The target is the small ribosomal subunit protein bS20c from Ochrophyta, possibly a single domain of it: MTNIKSAQKRVLIAKRNEIRNRKYKSMVKTYTKKYFVLIENHRTNPTQENLKLITHAEGVVFSKIDKAVKKNIFHKNTAARKKSQISMVIKKDLIKTN

The starting binder is a nanobody, numbered sequentially along its chain: QVQLVESGGGLVQAGGSLRLSCTASGRTSGIYTMAWFRQAPGKERDRVSAIATFFDATWYHDSVKGRFTISRDNAKNTVYLQMNSLKPEDTAVYYCAAADPNVKPSEDGYSYWGQGTQVTVSS

Predicted structure:
């Protein structure tokens, strides 16, 4: 790129994308933390109610992670690792309660 | 400390509808699930419906599935129970409950309870 106005436009776009990406990553962290609260409540009070709430919430969290890949905020390898880490927590808690 | 206030109870004919409201006030940031219970005279308190407030994930007892809908309004810290196709068997005191992981729950897994609102369904 050889045009100064074009280079200045790219800097502004890059800054806007950085802010958007940071907000989206923070949102995924918040969703993940809230999801783990539901799992902890199930650990202390295992009911069919809590299991259904957890299953729905997991779908929401995975959807947010998948959208982050689609938006080029996460690499697919990063998303796969996050989903695997979340799944391991669920398997550990289900094994303990069974 | 959280205070729950129910409203919307009353007398209605069978087949009719009511909408219950439950507004939470106080230190509500820890609440992760809200629920409706009901207790008919001489019976144990029964679970009706629940919502994981952050996710809007819902659960319904089989006896109300398809007739009752739980929902929430984040701006008002309010949870609703829309009750349609009411039957005399739905007559009970309806209680709102909320769960907070930092507060020891009662026997049903919920930390805070409202005073209840009467719903009476006449035949």
């Amino acid at each position: 790129m050889t045009n100064i106005k074009s280079a200045q436009k790219r800097v502004l776009i890059a800054k806007r994308n950085e802010i958007r990406n940071r907000k989206y990553k923070s949102m995924v962290k918040t969703y993940t933390k809230k999801y783990f609260v539901l799992i902890e409540n199930h650990r202390t009070n295992p009911t069919q109610e809590n299991l259904k709430l957890i299953t729905h919430a997991e779908g929401v969290v995975f959807s947010k992670i998948d959208k982050a890949v689609k938006k080029n905020i996460f690499h697919k390898n990063t998303a796969a690792r996050k989903k695997s880490q979340i799944s391991m927590v669920i398997k550990k808690d289900l094994i303990k309660t069974n | 400390q959280v205070q729950l206030v129910e409203s919307g109870g009353g007398l209605v004919q069978a087949g009719g509808s009511l909408r219950l409201s439950c507004t939470a006030s106080g230190r509500t940031s820890g609440i992760y699930t809200m629920a409706w219970f009901r207790q008919a005279p001489g019976k144990e308190r029964d679970r009706v419906s629940a919502i994981a407030t952050f996710f809007d994930a819902t659960w319904y007892h089989d006896s109300v599935k398809g007739r009752f809908t739980i929902s929430r309004d984040n701006a008002k810290n309010t949870v609703y129970l829309q009750m349609n196709s009411l039957k005399p068997e739905d007559t009970a005191v309806y209680y709102c409950a909320a769960a907070d992981p930092n507060v020891k729950p009662s026997e049903d897994g919920y930390s805070y309870w409202g005073q209840g609102t009467q719903v009476t369904v006449s035949s």

Nothing here was measured, and every structure and effect comes from a predictive model.

What does F54Y/G109N do to the starting design? Phe54 in CDR2 rests against the target's Thr30, Tyr31 and Lys34, while Gly109 in CDR3 grazes its Asn41 and Asn45.

Prediction: The pair is strongly disfavored by the calculation, and no reliable complex emerges. The added hydroxyl or the loss of glycine's flexibility could be responsible.

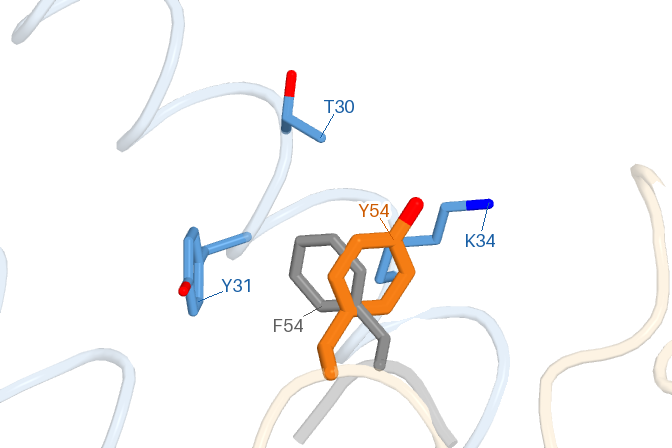
F54Y on the earlier pose beside target Thr30, Tyr31 and Lys34, with the old side chain gray, the new one orange and target residues blue. These views use one predicted model apiece and draw its polar contacts as dashes; the text counts only contacts that most of the models share.

How does T33I/P101K fare? Thr33 in CDR1 only brushes the target's Leu38 and Leu53, and Pro101 in CDR3 lies against its Val37.

Prediction: This variant outperforms the starting design in silico and becomes the incumbent. Ile33 packs against both leucines, while Lys101 sits near the like charge of target Lys34. Better hydrophobic contact at position 33 is the likelier benefit, though neither substitution is tested alone.

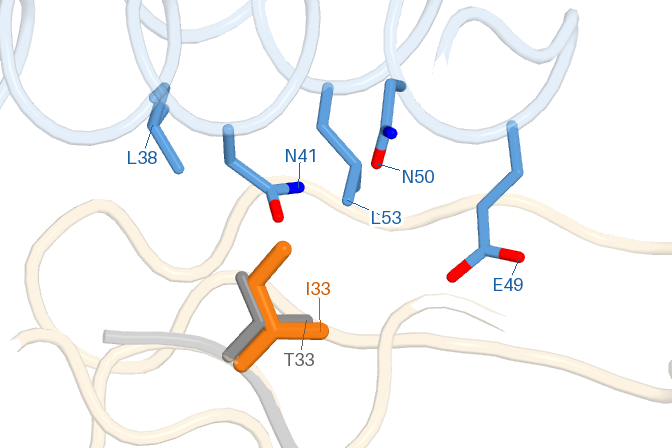
T33I with target Leu38, Asn41, Glu49, Asn50 and Leu53.

What follows from F55Q/A57I in CDR2? Phe55 nestles among the target's Tyr31, Lys34, Tyr35, Leu38, Ala57, Val60 and Val61. The binder's Ala57 contacts target Leu53 and His56.

Prediction: The step is expected to reduce affinity sharply, and the model cannot place the binder with confidence. A polar amide probably suits the largely hydrophobic pocket poorly, and isoleucine may crowd position 57.

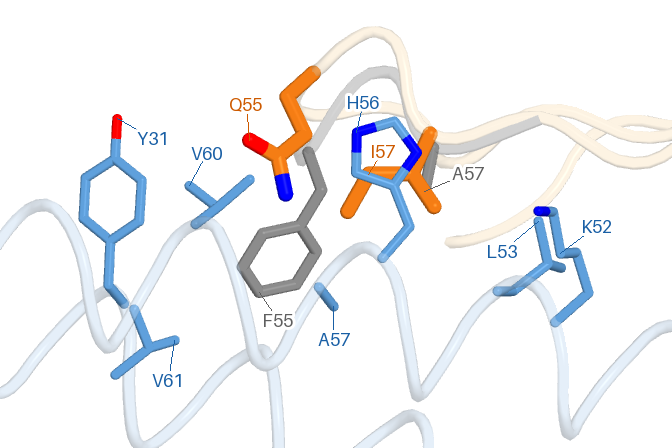
F55Q/A57I on the earlier pose, near target Tyr31, Leu53, His56, Val60 and Val61.

What about F55L/D108F? Leucine replaces the ring in that same pocket, and Asp108 in CDR3 has a backbone hydrogen bond to target Asn45.

Prediction: The variant is far inferior by the score and lacks a trustworthy pose. Leucine is hydrophobic but may be too small for the space phenylalanine fills. Phe108 could also contribute.

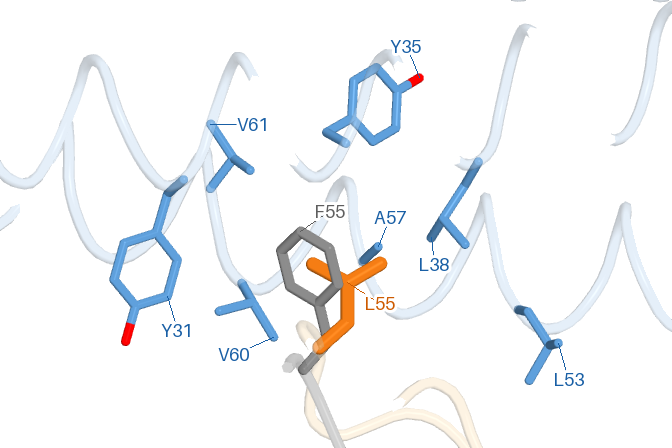
F55L on the earlier pose, among target residues including Tyr31, Tyr35, Leu38 and Val60.

What is the effect of A52G/Y110F? Ala52 in CDR2 touches target Leu38, and Tyr110 in CDR3 hydrogen-bonds to target Glu49.

Prediction: These small deletions are predicted to be highly deleterious, leaving no dependable binding mode. One removes a packing methyl group and the other a hydrogen-bonding hydroxyl, and either loss may matter.

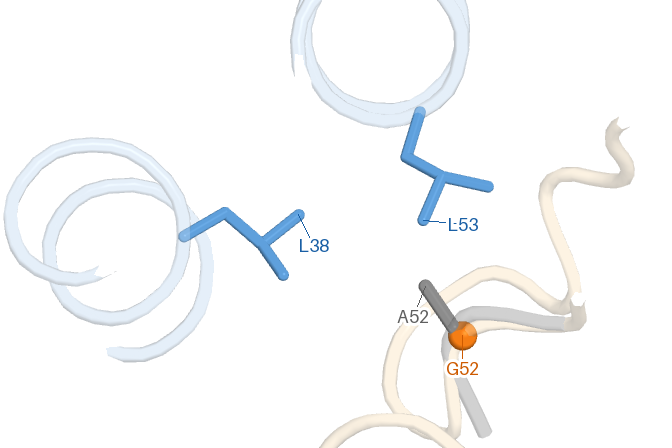
A52G on the earlier pose, with target Leu38 and Leu53.

How does I33E/F55L compare with the incumbent? Ile33 leans on the target's Leu38 and Leu53, and Phe55 occupies the neighboring pocket.

Prediction: It underperforms badly in silico, with no credible docked structure. Placing a carboxylate against leucines is probably costly, on top of any packing lost with the ring.

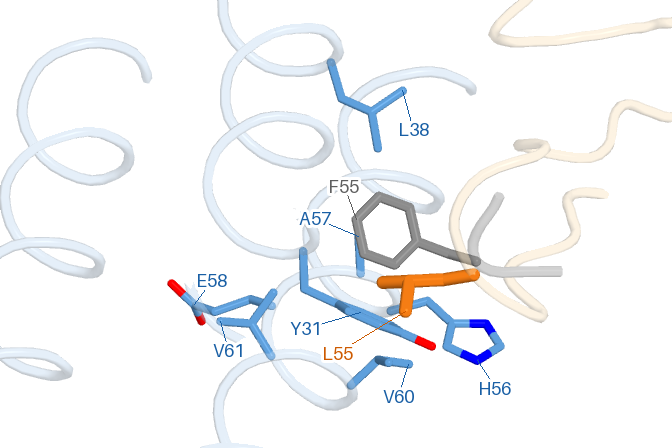
F55L on the earlier pose, near target Tyr31, Leu38, Val60 and Val61.

What happens with A52L/Y110F? The substitutions replace Ala52, which meets target Leu38, and Tyr110, the partner of target Glu49.

Prediction: The calculation disfavors this step. Leu52 reaches target Leu38 and Leu53, but the binder's Ile33 loses both, so the larger side chain seems to displace its neighbor. Phe110 makes no lasting contact, and framework Arg47 loses its salt bridge to Glu49. The binder's Lys101 gains target Val37, while its Lys65 approaches the like charge of target Lys52.

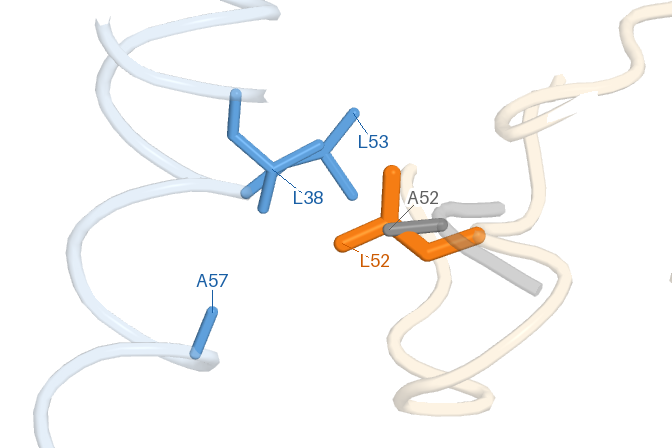
A52L beside target Leu38, Leu53 and Ala57.

Where does F55L/D108G lead? Phe55 is in its pocket, and Asp108 bonds through its backbone to target Asn45.

Prediction: A large loss of affinity is expected. The pose shifts, and Leu55 retains only target Tyr31 and Lys34. Gly108 lets go of Asn45, the binder's Ala57 leaves target Leu53, and its Lys101 moves away from Lys34. Every Leu55 variant so far does poorly, which suggests the pocket needs the ring, although each carries a second substitution.

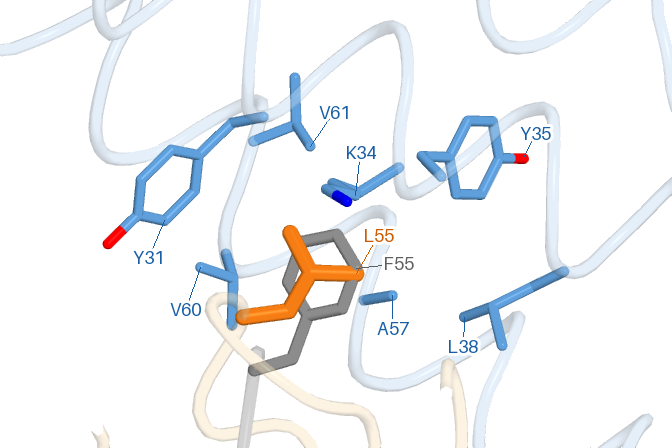
F55L with target Tyr31, Lys34, Tyr35, Leu38, Ala57, Val60 and Val61.

What does the model make of A50P/Y110V? Both original residues engage target Glu49, Ala50 in CDR2 by packing and Tyr110 by a hydrogen bond.

Prediction: The pair is heavily disfavored by the calculation, which settles on no convincing pose. Valine cannot supply the hydrogen bond, and proline may distort the strand leading into the CDR2 loop.

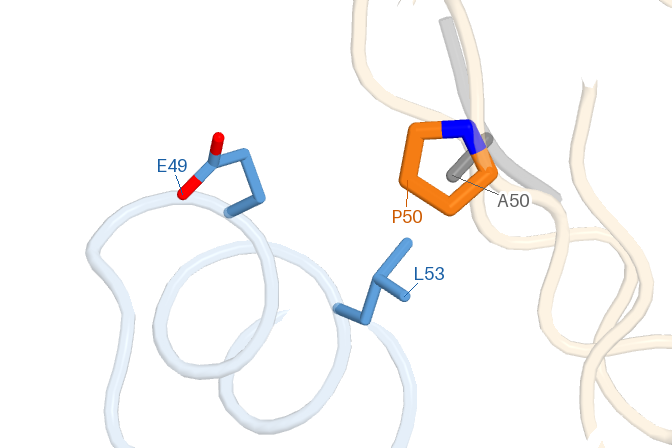
A50P with target Glu49 and Leu53.

What comes of A52W/A57Y? The binder's Ala52 sits against target Leu38, and its Ala57 against target Leu53 and His56.

Prediction: By the score, this variant is greatly inferior. In a shifted pose, Trp52 meets target Glu49 and Leu53, Tyr57 adds target Lys52, and the Phe55 backbone bonds to His56. The binder's Tyr32, however, loses target Val37, Leu38 and Asn41. The bulky rings appear to lever CDR1 away.

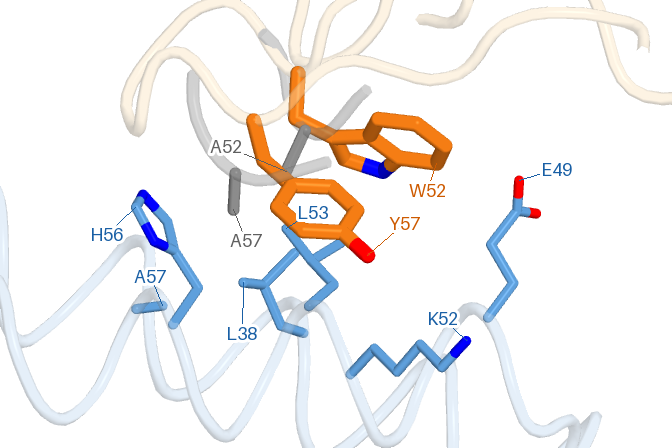
A52W/A57Y with target Leu38, Glu49, Lys52, Leu53, His56 and Ala57.

And A52P/A57P? It replaces the same alanines, which face the target's Leu38, Leu53 and His56.

Prediction: The step is predicted to be severely deleterious, and the binder's placement is unresolved. Proline is compact, but it restricts the backbone and removes an amide hydrogen, which may deform CDR2.

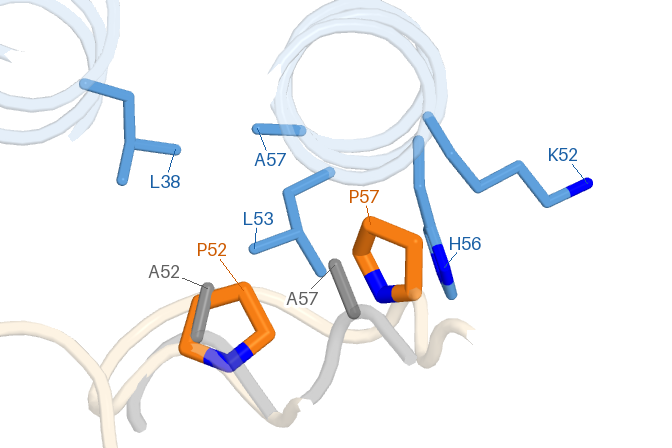
A52P/A57P on the earlier pose, near target Leu38, Leu53 and His56.

How does D108F/Y110W perform? In CDR3, the Asp108 backbone bonds to target Asn45 and Tyr110 bonds to target Glu49.

Prediction: It underperforms the incumbent in silico. Phe108 only skims Asn45, and Trp110 finds no stable partner. The binder's Lys101 trades its closeness to target Lys34 for contact with Val37. The added aromatic bulk apparently does not compensate for the lost hydrogen bonds.

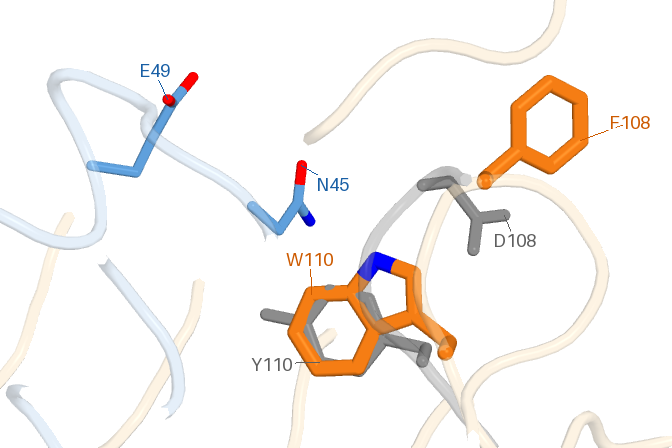
D108F/Y110W with target Asn45 and Glu49.

What does G109S/Y110E bring? Gly109 lightly touches the target's Asn41 and Asn45, and Tyr110 pairs with its Glu49.

Prediction: The substitutions are expected to reduce affinity. The binder adopts a different pose, with Ser109 hydrogen-bonding to target Arg43 and Glu110 just reaching it. Repulsion between Glu110 and target Glu49 may discourage the original arrangement.

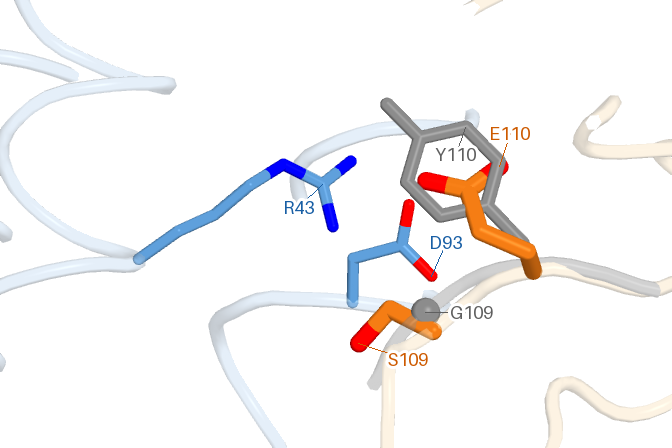
G109S/Y110E with the old binder laid onto the new pose, near target Arg43 and Asp93.

What is the result of K101E/D108Y? Lys101 lies near the positively charged target Lys34, and Asp108 contacts target Asn45 through its backbone.

Prediction: The step is predicted to be neutral, and the incumbent stays. Glu101 forms a salt bridge with Lys34 and packs against target Val37, while Tyr108 keeps the backbone bond. An exposed salt bridge may be worth little in competition with water, or the two effects may cancel.

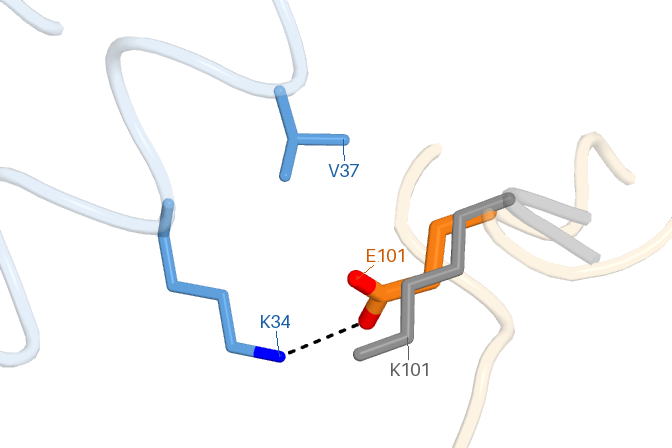
K101E beside target Lys34 and Val37.

What about T53P/D56G in CDR2? Thr53 has no persistent target contact, and Asp56 only grazes target His56.

Prediction: The calculation favors this pair, making it the new incumbent. Neither position gains a contact, Phe55 loses target Val61, and Lys101 is no longer close to target Lys34. The contacts do not readily explain the gain. Proline and glycine may suit the turn that presents Phe54 and Phe55.

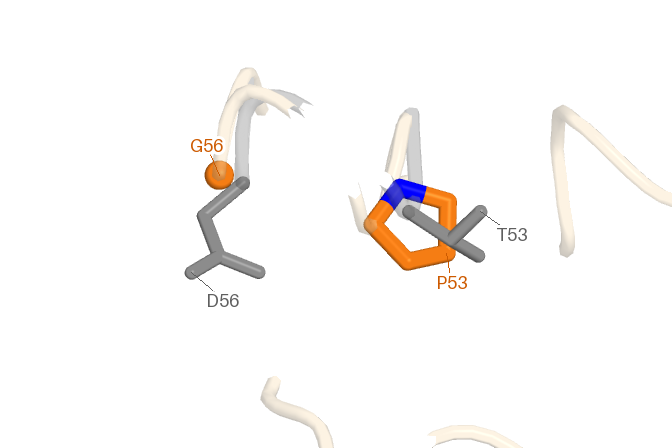
T53P/D56G, with no target residue near enough to be drawn.

How does Y32I/A99V fare? Tyr32 in CDR1 packs against the target's Val37, Leu38 and Asn41 and hydrogen-bonds to Asn41. Ala99 in CDR3 makes no regular contact.

Prediction: Superior by the score, this variant takes over as incumbent. Ile32 keeps the packing without the hydrogen bond, Val99 brushes Asn41, and the binder's Thr58 gains a backbone bond to target His56. The branched aliphatic side chains may let the binder seat more snugly, but their contributions cannot be separated.

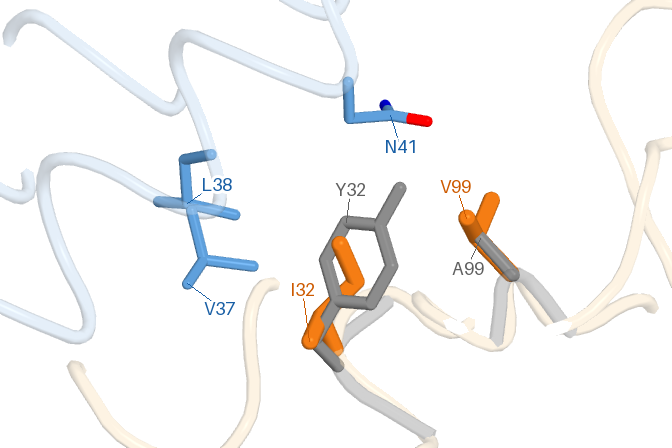
Y32I/A99V with target Val37, Leu38 and Asn41.

What does I32Y/F54E do? Ile32 covers the target's Val37, Leu38 and Asn41, and Phe54 lies along its Tyr31 and Lys34.

Prediction: The variant underperforms by a wide margin in silico and yields no reliable pose. Earlier designs dock with Tyr32, albeit alongside Ala99, so Glu54 is the stronger suspect. A possible charge pair with Lys34 seems a poor exchange for the ring's packing.

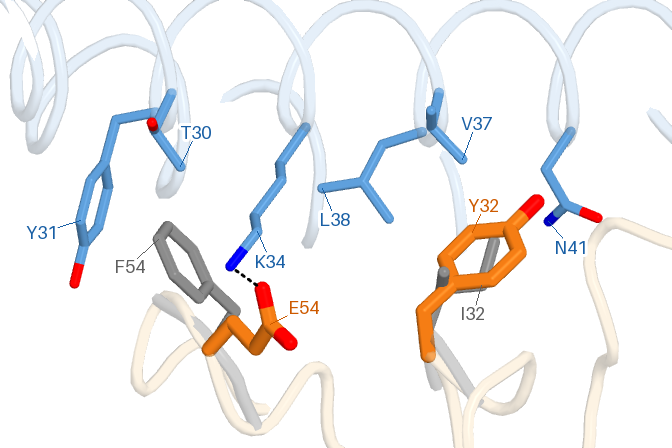
I32Y/F54E with target Thr30, Tyr31, Lys34, Val37, Leu38 and Asn41.

Which design is best overall? It carries Y32I/T33I/T53P/D56G/A99V/P101K, has a confidently modelled interface, and far outperforms the starting design in silico.

Its sequence is: QVQLVESGGGLVQAGGSLRLSCTASGRTSGIIIMAWFRQAPGKERDRVSAIAPFFGATWYHDSVKGRFTISRDNAKNTVYLQMNSLKPEDTAVYYCAAVDKNVKPSEDGYSYWGQGTQVTVSS

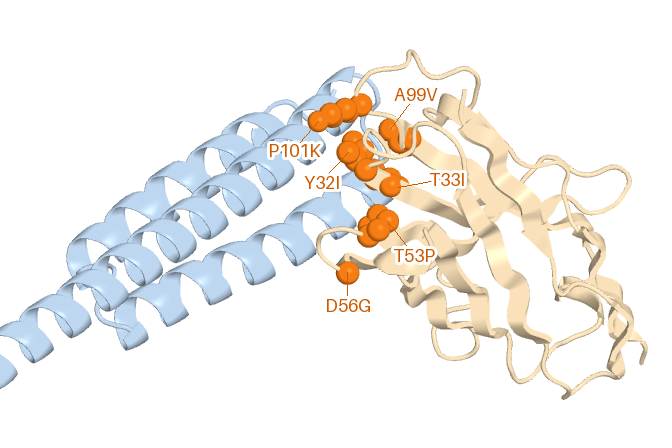
The final complex, with the target pale blue, the binder pale orange and side chains that differ from the start as orange spheres.

What does this target want from a binder? The predictions favor hydrophobic cover for its helical surface around Val37, Leu38 and Leu53, supplied by the binder's Ile32 and Ile33. They favor phenylalanine at binder position 54, against target Tyr31 and Lys34, and at 55, in the pocket reaching to target Tyr35 and Val60. Small alanines suit binder positions 50, 52 and 57, with Pro53 and Gly56 shaping the loop.

At the polar edge, the favored design holds target Glu49 with Arg47 and Tyr110, and lays Trp59 across target Glu49, Lys52 and Leu53. Backbone bonds from binder positions 58 and 108 reach target His56 and Asn45, and position 101 appears to accept either charge.

Because the substitutions come in pairs, individual blame is inferred. Still, the predictions argue against charge at binder positions 33 and 54, smaller or polar residues at 55, bulk at 52 and 57, proline in place of those three alanines, and any replacement of Tyr110 that gives up its hydrogen bond.